# Side-chain changes in a nanobody against a Pedobacter outer membrane protein

The target is an outer membrane protein beta-barrel domain-containing protein from Pedobacter, possibly represented here by a single domain. The binding site brings together a strand segment, a charged loop stretch, and a proline-containing loop that leads into a helix.

Target sequence: MNVLKKLICCLLMVVSINSSAQVAREKGKWGFLLKSNINFFQSSDQNIDVKTDLGWGLGHFYAKKFSNLIALDVEAQVNFERHTLSSKTSNMNLKLRDVNIAVPLKLKIRLYKELSLITGAEYLHVINKQKEELKLQNNNYLGLVGAGYAIKFKHFTGVPEISYRLGLNNALSTSPLHNYNLKRSAVTFGIKIM

Starting nanobody sequence: QVKLQESGGGLVQPGESLTLSCAVSVRLTNNMFLGWYRQAPGKQREMVASIGPNGNTNYLDSVKGRFTVSRDNTKNTVKLQMNSLKPEDTAIYYCNALLLTKSDPESYWGQGTQVTVSS

Here is the predicted structure of the unmutated complex.
Amino acid sequence: MNVLKKLICCLLMVVSINSSAQVAREKGKWGFLLKSNINFFQSSDQNIDVKTDLGWGLGHFYAKKFSNLIALDVEAQVNFERHTLSSKTSNMNLKLRDVNIAVPLKLKIRLYKELSLITGAEYLHVINKQKEELKLQNNNYLGLVGAGYAIKFKHFTGVPEISYRLGLNNALSTSPLHNYNLKRSAVTFGIKIM
Amino acid sequence: QVKLQESGGGLVQPGESLTLSCAVSVRLTNNMFLGWYRQAPGKQREMVASIGPNGNTNYLDSVKGRFTVSRDNTKNTVKLQMNSLKPEDTAIYYCNALLLTKSDPESYWGQGTQVTVSS
């Protein structure tokens, strides 16, 4: 909670500073996105063999450029995700799936030409029914870092992005596995069209 | 395939103790998480206590320190020792087995046993 609040406050201050000085003339752009995820849980328990699984999602975003250096993206996504966890001692798998709504807030910092660094925070809400003995946390908070590259076409811009998304809270709510304090994480590849 | 039978429920006064027992029809293995859930009238079923194959336990905050879950692999039983019972502990208590498999996990439930703590 405290880390996410600090990140949000920093992003809001950057927006406020740039808005007052430079951005009155820049219009925001709307677009859509597709993404795929390589999902995994992070755990410190040596008896848990953390495996990857796949997810995908789609959504819309609003992008506003505040200067030649700074931009902000707000996204609204629906995601369909799978997760796998296995025990090293039993060679058995636990498979979970979720459908979620996610709202990332991404700060983009231009590094070189069309290349940008991405950092931000994400709120993620699980909306599908879960078995009560294997319940995923409904509300999830993630930090993210990544990079994006703008490719301009005649009538639109495509922006491939890659990011690491790191969960900040326990991924499981009420569960026999809650004590493992598993953190929701992913490597995400996406493409934005605007 | 896995059958669970709860026993030991009943009517008690506040402050008294009960021991619930759950007989499991198969050998308790290293792929089983076992637990107790309860459902009070008009409420959703909630996990009360669980015990994993390595013996790690997990408890609902409101029962922590009063309830103790244990498993006996030689008798294929899971027990819930309930001390210092309160009227708010009144519920149907269910035994659950969660089996990790090479595919989807399997979940099995007992029929439940009533625990009533009179005010």
């Amino acid at each position: 909670m405290n880390v996410l609040k600090k990140l949000i406050c920093c992003l809001l201050m950057v927006v406020s500073i740039n808005s007052s000085a430079q951005v009155a003339r820049e219009k925001g752009k709307w677009g859509f996105l597709l993404k795929s995820n390589i999902n995994f849980f992070q755990s410190s328990d040596q008896n848990i063999d953390v495996k990857t699984d796949l997810g995908w999602g789609l959504g819309h975003f609003y992008a506003k450029k505040f200067s030649n250096l700074i931009a902000l993206d707000v996204e609204a996504q629906v995601n369909f995700e799978r997760h796998t966890l296995s025990s090293k001692t039993s060679n058995m798998n636990l498979k979970l799936r979720d459908v979620n709504i996610a709202v990332p807030l991404k700060l983009k910092i231009r590094l070189y030409k069309e290349l940008s660094l991405i950092t931000g925070a994400e709120y993620l809400h699980v909306i599908n029914k879960q078995k009560e003995e294997l319940k995923l946390q409904n509300n999830n908070y993630l930090g993210l870092v990544g990079a994006g590259y703008a490719i301009k076409f005649k009538h639109f811009t495509g922006v491939p992005e890659i990011s690491y998304r790191l969960g900040l809270n326990n991924a499981l709510s009420t569960s026999p596995l809650h004590n493992y304090n598993l953190k929701r994480s992913a490597v995400t590849f996406g493409i934005k069209i605007m | 395939q896995v059958k669970l039978q709860e026993s030991g429920g009943g009517l008690v006064q506040p402050g008294e103790s009960l021991t619930l027992s759950c007989a499991v029809s198969v050998r308790l293995t290293n792929n089983m998480f076992l637990g107790w859930y309860r459902q009070a009238p008009g409420k959703q079923r909630e996990m009360v206590a669980s015990i994993g194959p390595n013996g790690n336990t997990n408890y609902l905050d409101s029962v922590k320190g009063r309830f103790t879950v244990s498993r006996d692999n030689t008798k294929n039983t899971v027990k819930l020792q309930m001390n210092s019972l309160k009227p708010e502990d009144t519920a149907i208590y269910y035994c659950n087995a969660l089996l990790l498999t090479k595919s989807d996990p399997e979940s099995y439930w007992g029929q439940g046993t009533q625990v009533t703590v009179s005010s």

Numbering is sequential along each chain and follows no antibody scheme. Every statement about binding is inferred from predicted structures, with nothing measured.

Initially, the binder's CDR3 lies against target Met92 to Leu94, Glu133 and Leu134, while framework Arg45 forms a salt bridge with target Glu132. Binder Phe33, Met47 and CDR2 meet the target's Thr174 to Asn179 stretch. Each round mutates the baseline, meaning the best design so far. Mutated positions always belong to the binder.

## Round 1: phenylalanine in place of Asn58, glycine in place of Leu98

Carrying these mutations, the binder forms a predicted interaction weaker than the baseline's. Asn58 in CDR2 hydrogen-bonds to the target's Ser175 backbone, and Leu98 in CDR3 packs against target Glu133 and Leu134. Phenylalanine cannot make that bond and glycine has no side chain, but the variant cannot be placed reliably, so the cause is uncertain. The starting design stays.

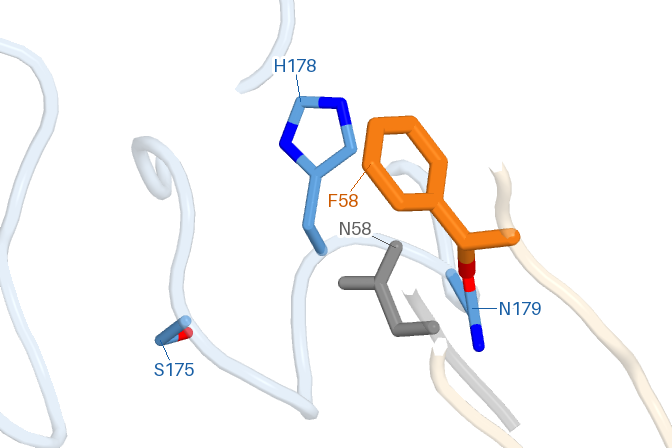
Phenylalanine in place of Asn58 near target Ser175, His178 and Asn179, with the old side chain gray, the new one orange and target residues blue. The close-ups each come from a single predicted structure, whose polar contacts are dashed; the text goes by what most predictions agree on, which may be fewer bonds.

## Round 2: isoleucine in place of Asn58, phenylalanine in place of Pro105

Predicted binding with this pair improves. Ile58 gives up the Ser175 hydrogen bond and packs against target Pro176 and Asn179. In CDR3, Phe105 keeps proline's contact with target Leu134 and trades Leu94 for Lys131. Binder Met47 and Leu98 also reach Pro176, although Thr101 loses its backbone bond to target Asn93. Added nonpolar packing plausibly outweighs the lost bonds, and both mutations enter the baseline.

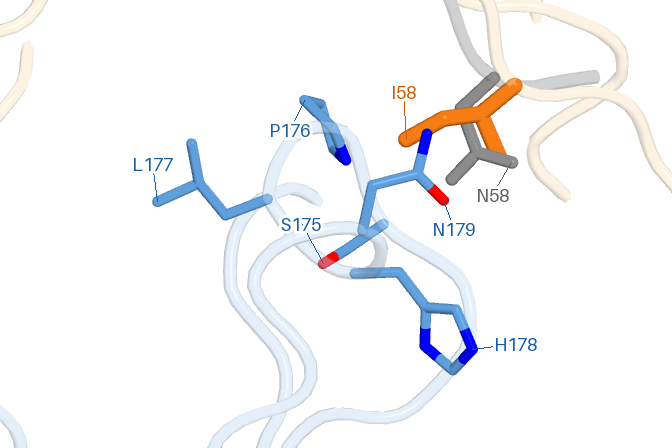
Isoleucine in place of Asn58, with target Ser175 to Asn179.

## Round 3: alanine in place of Ile58, glutamate in place of Asp104

If these mutations are made, binding is likely to be comparable. Ala58 loses isoleucine's packing and only brushes target Ser175 and Asn179, while CDR3 position 104 grazes target Leu94 with either acid. A large side chain at 58 therefore seems dispensable. The baseline is unchanged.

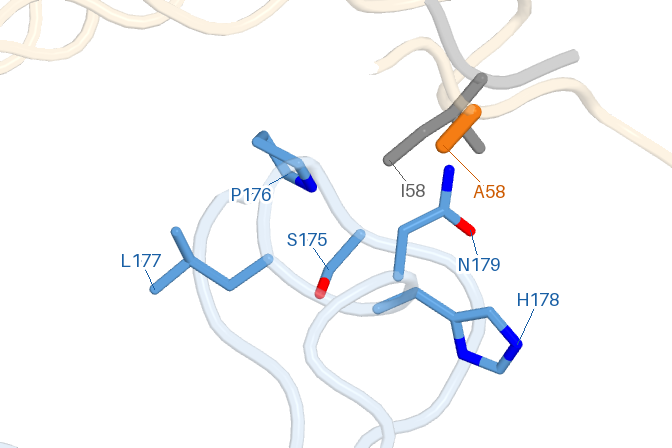
Alanine in place of Ile58, with target Ser175 to Asn179.

## Round 4: lysine in place of Leu98, glycine in place of Asp104

With these mutations, the modelled interaction is far weaker than the baseline's. Leu98 packs between target Glu133 and Pro176, whereas Asp104 is peripheral. Lysine may bring charge into a largely nonpolar contact, and glycine may loosen CDR3, but no dependable pose emerges to show either. Neither is kept.

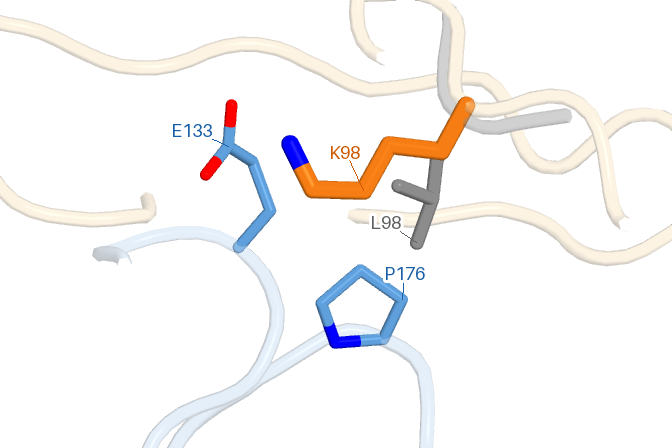
Lysine in place of Leu98, laid onto the earlier design's pose beside target Glu133 and Pro176.

## Round 5: glutamine in place of Ser50, aspartate in place of Ser103

Predicted binding with these substitutions worsens. Ser50 in CDR2 sits against target Pro176, and Ser103 in CDR3 skims target Asn93 to Lys95. The longer glutamine might crowd the proline, though the variant's placement is too uncertain to tell. Both serines stay.

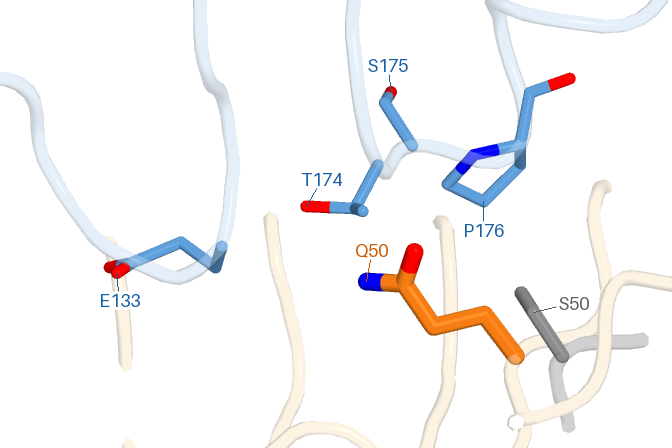
Glutamine in place of Ser50, with target Glu133 and Thr174 to Pro176.

## Round 6: threonine in place of Ile58, tyrosine in place of Leu98

If both changes are made, binding is likely to be much poorer. The original side chains both pack on target Pro176, and the variant has no reliable pose. Since alanine is tolerated at 58, suspicion falls more on fitting a rigid tyrosine ring between target Glu133 and Pro176. The baseline stands.

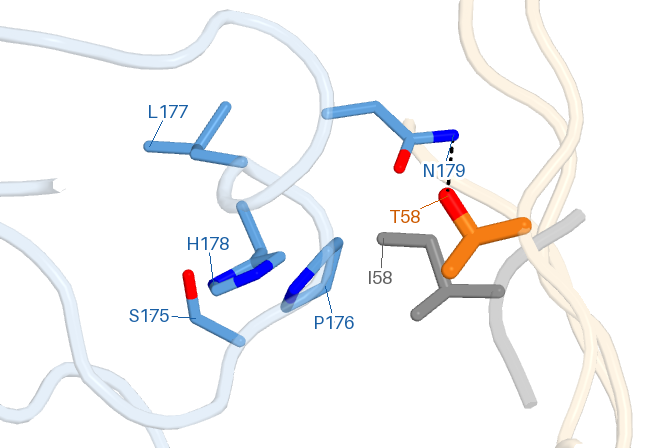
Threonine in place of Ile58, with target Ser175 to Asn179.

## Round 7: tyrosine in place of Phe33, methionine in place of Leu98

Carrying this pair, the binder is predicted to interact more strongly than the baseline. Tyr33 in CDR1 preserves aromatic packing on target Pro176 and Leu177, and Met98 still spans Glu133 and Pro176. Framework Tyr37 gains contact with target Glu132. Flexible methionine may fit the space better, but the nearly unchanged contacts single out neither mutation. Both are carried forward.

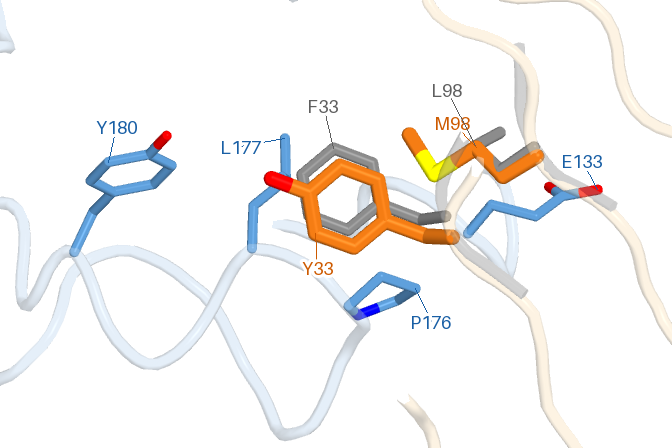
Tyrosine in place of Phe33 and methionine in place of Leu98, with target Glu133, Pro176, Leu177 and Tyr180.

## Round 8: threonine in place of Met98, arginine in place of Lys102

Predicted binding with these mutations worsens sharply. Thr98 loses target Pro176 and scarcely reaches Glu133, while binder Tyr37 and Arg45 lose packing on Glu132. Arg102 in CDR3 retains lysine's backbone bond with target Asn93 and adds a hydrogen bond to Asn91. That addition apparently cannot offset the lost packing, and the baseline remains.

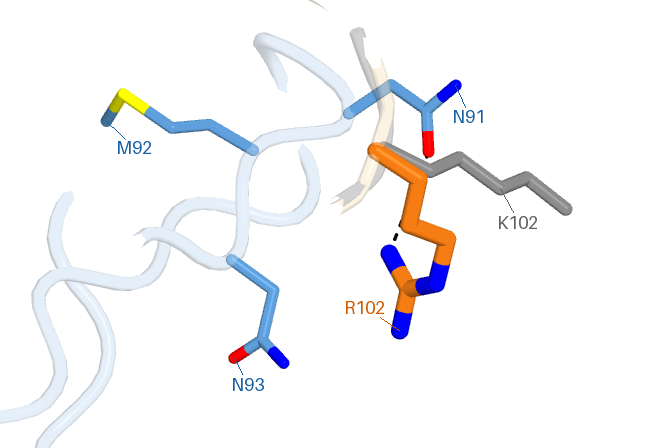
Arginine in place of Lys102, with target Asn91, Met92 and Asn93.

## Round 9: asparagine in place of Ile58, alanine in place of Phe105

If this pair is introduced, binding is likely to be poorer. Asn58 hydrogen-bonds to target Asn179 and the Pro176 backbone, and binder Asp104 gains a salt bridge with target Lys131. However, alanine leaves only glancing contacts where Phe105 covers target Lys131, Glu133 and Leu134. Exposed polar pairs compete with water and may be worth less than the ring's packing. Neither mutation is retained.

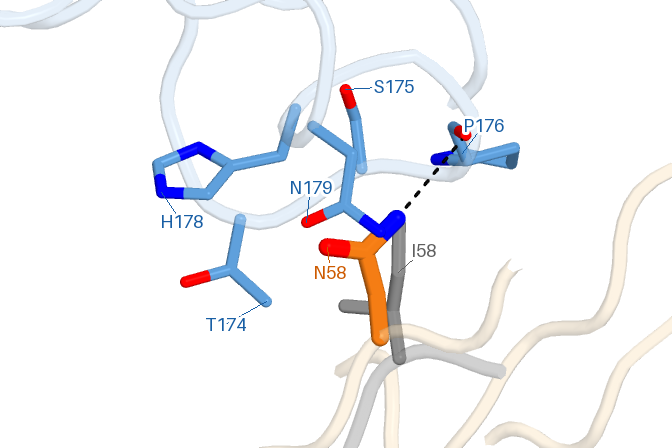
Asparagine in place of Ile58, with target Thr174, Ser175, Pro176, His178 and Asn179.

## Round 10: proline in place of Thr57, tyrosine in place of Ser103

With these mutations, the modelled interaction is stronger than the baseline's. Tyr103 packs against target Asn93, which serine only skims. Pro57, like threonine, lies at the fringe of target Asn179 and might stiffen CDR2. Either effect could contribute, and both mutations join the baseline.

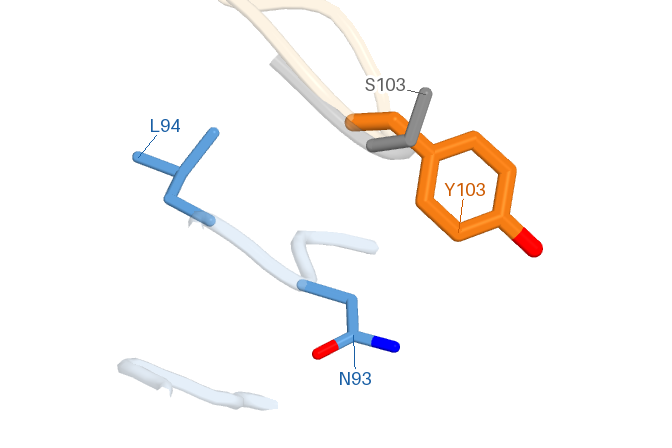
Tyrosine in place of Ser103, with target Asn93 and Leu94.

## Round 11: methionine in place of Leu34, isoleucine in place of Leu100

Predicted binding with this pair holds. Position 34 in CDR1 makes no lasting target contact with either residue. In CDR3, Ile100 packs against target Met92, Leu94 and Leu177, where leucine only brushes the first two. This nonpolar match brings no evident gain, which the contacts do not explain. The baseline is kept.

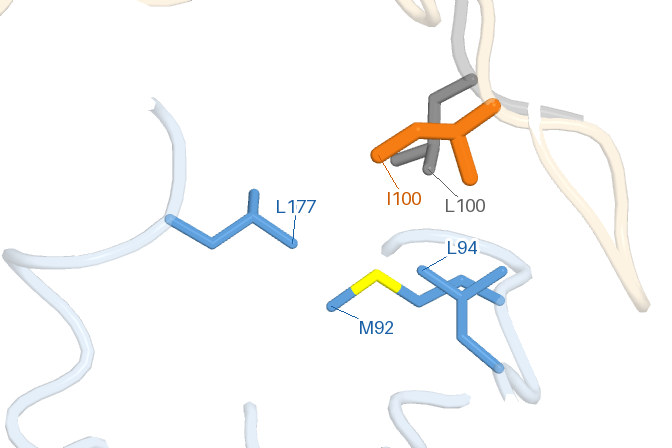
Isoleucine in place of Leu100, with target Met92, Leu94 and Leu177.

## Round 12: phenylalanine in place of Thr101, proline in place of Ser107

If these CDR3 mutations are made, binding is likely to be poorer. Phe101, like threonine, hardly meets the target. Pro107 still packs on target Glu133 but lacks serine's hydrogen bond to it, and binder Tyr33 loses target Pro176. These losses may outweigh new polar links from binder Ser50 to Pro176 and Asp104 to Lys131. The variant is set aside.

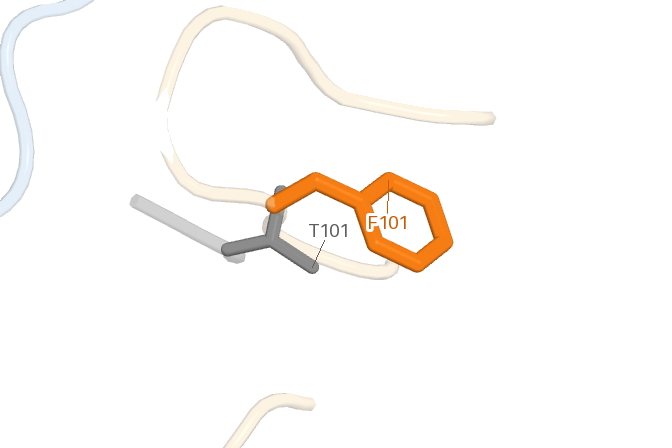
Phenylalanine in place of Thr101, with no target residue close enough to be drawn.

## Round 13: glutamate in place of Leu99, isoleucine in place of Leu100

Carrying these mutations, the binder forms a predicted interaction that matches the baseline's. CDR3 position 99 has no steady target contact before or after, which may explain why a charge is tolerated. Ile100 again packs on target Met92, Leu94 and Leu177 without a net benefit. Both leucines remain.

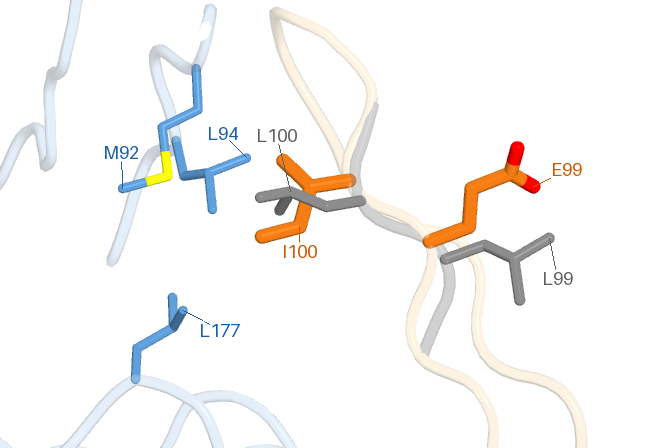
Isoleucine in place of Leu100 and glutamate in place of Leu99, with target Met92, Leu94 and Leu177.

## Round 14: glutamate in place of Ser50, lysine in place of Pro57

Predicted binding with these substitutions worsens greatly. Glutamate puts a larger, charged group where Ser50 meets target Pro176, and lysine removes proline's backbone constraint near target Asn179. Crowding at 50 would agree with round 5, but without a trustworthy pose this is conjecture. The baseline stands.

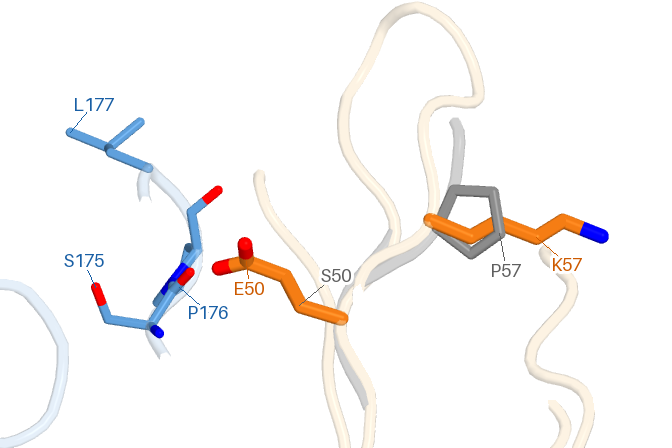
Glutamate in place of Ser50 and lysine in place of Pro57, laid onto the earlier design's pose beside target Ser175, Pro176 and Leu177.

## Round 15: asparagine in place of Lys102, alanine in place of Phe105

If both are introduced, binding is likely to be much poorer. Asn102 keeps the backbone bond with target Asn93 and adds a hydrogen bond to Asn91. Ala105 again forfeits packing on target Lys131, Glu133 and Leu134, and binder Tyr103 loses Asn93. The salt bridge from binder Asp104 to Lys131 returns but seemingly cannot compensate. Neither mutation is kept.

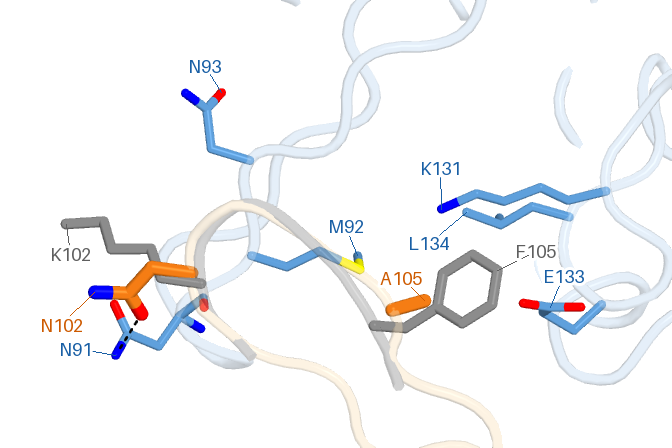
Asparagine in place of Lys102 and alanine in place of Phe105, with target Asn91 to Asn93, Lys131, Glu133 and Leu134.

## Round 16: asparagine in place of Ser50, tyrosine in place of Asn96

With this pair, the modelled interaction is weaker than the baseline's. Asn50 still contacts target Pro176, and Tyr96 in CDR3 packs on target Glu133, which asparagine only grazes. Binder Tyr33 even gains a hydrogen bond to target Tyr180. The contacts do not account for the decline, although position 50 is again enlarged. The baseline is unchanged.

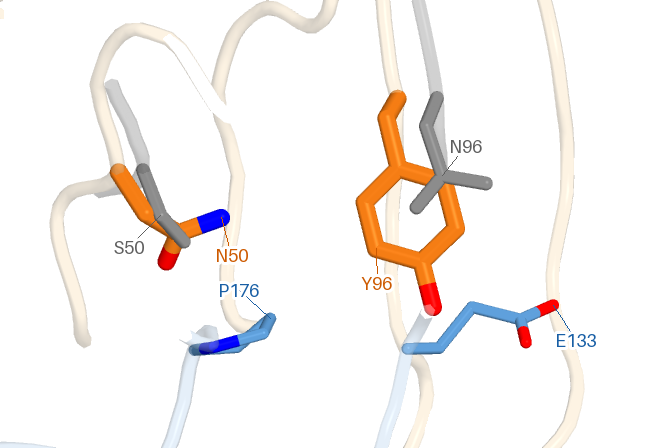
Asparagine in place of Ser50 and tyrosine in place of Asn96, with target Glu133 and Pro176.

## The resulting design

The best design comes from round 10 and carries Tyr33, Pro57, Ile58, Met98, Tyr103 and Phe105. Its predicted binding is far better than the starting nanobody's, with moderate confidence in the modelled interface.

Final sequence: QVKLQESGGGLVQPGESLTLSCAVSVRLTNNMYLGWYRQAPGKQREMVASIGPNGNPIYLDSVKGRFTVSRDNTKNTVKLQMNSLKPEDTAIYYCNAMLLTKYDFESYWGQGTQVTVSS

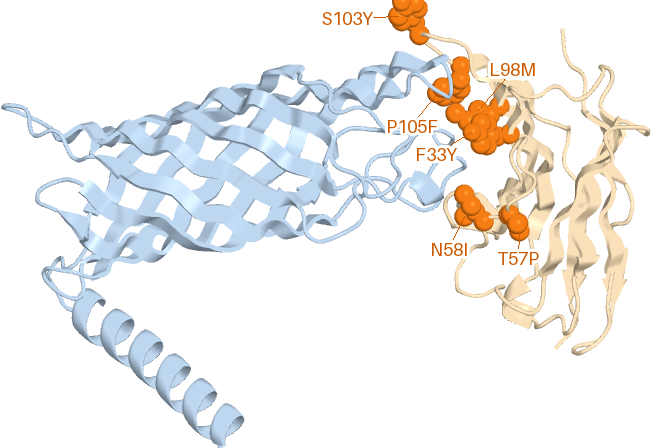
The whole final complex, with the target pale blue, the binder pale orange and side chains that differ from the start as orange spheres.

## What the target asks of a binder

The predictions favor close packing around target Pro176, supplied by an aromatic ring at binder position 33, Met47, a small serine at 50 and methionine or leucine at 98. Isoleucine suits 58, though alanine appears tolerable. At the charged loop they favor phenylalanine at 105 across target Lys131, Glu133 and Leu134, with Ser107 bonding to Glu133 and Arg45 and Trp109 meeting Glu132. Target Asn93 is served by the backbone of binder Lys102 and the ring of Tyr103.

The predictions disfavor enlarging Ser50, reducing Phe105 to alanine, and putting glycine, threonine, lysine or tyrosine at 98, although all these changes come paired with another. They also suggest that extra hydrogen bonds or salt bridges are a poor exchange for lost packing at this site.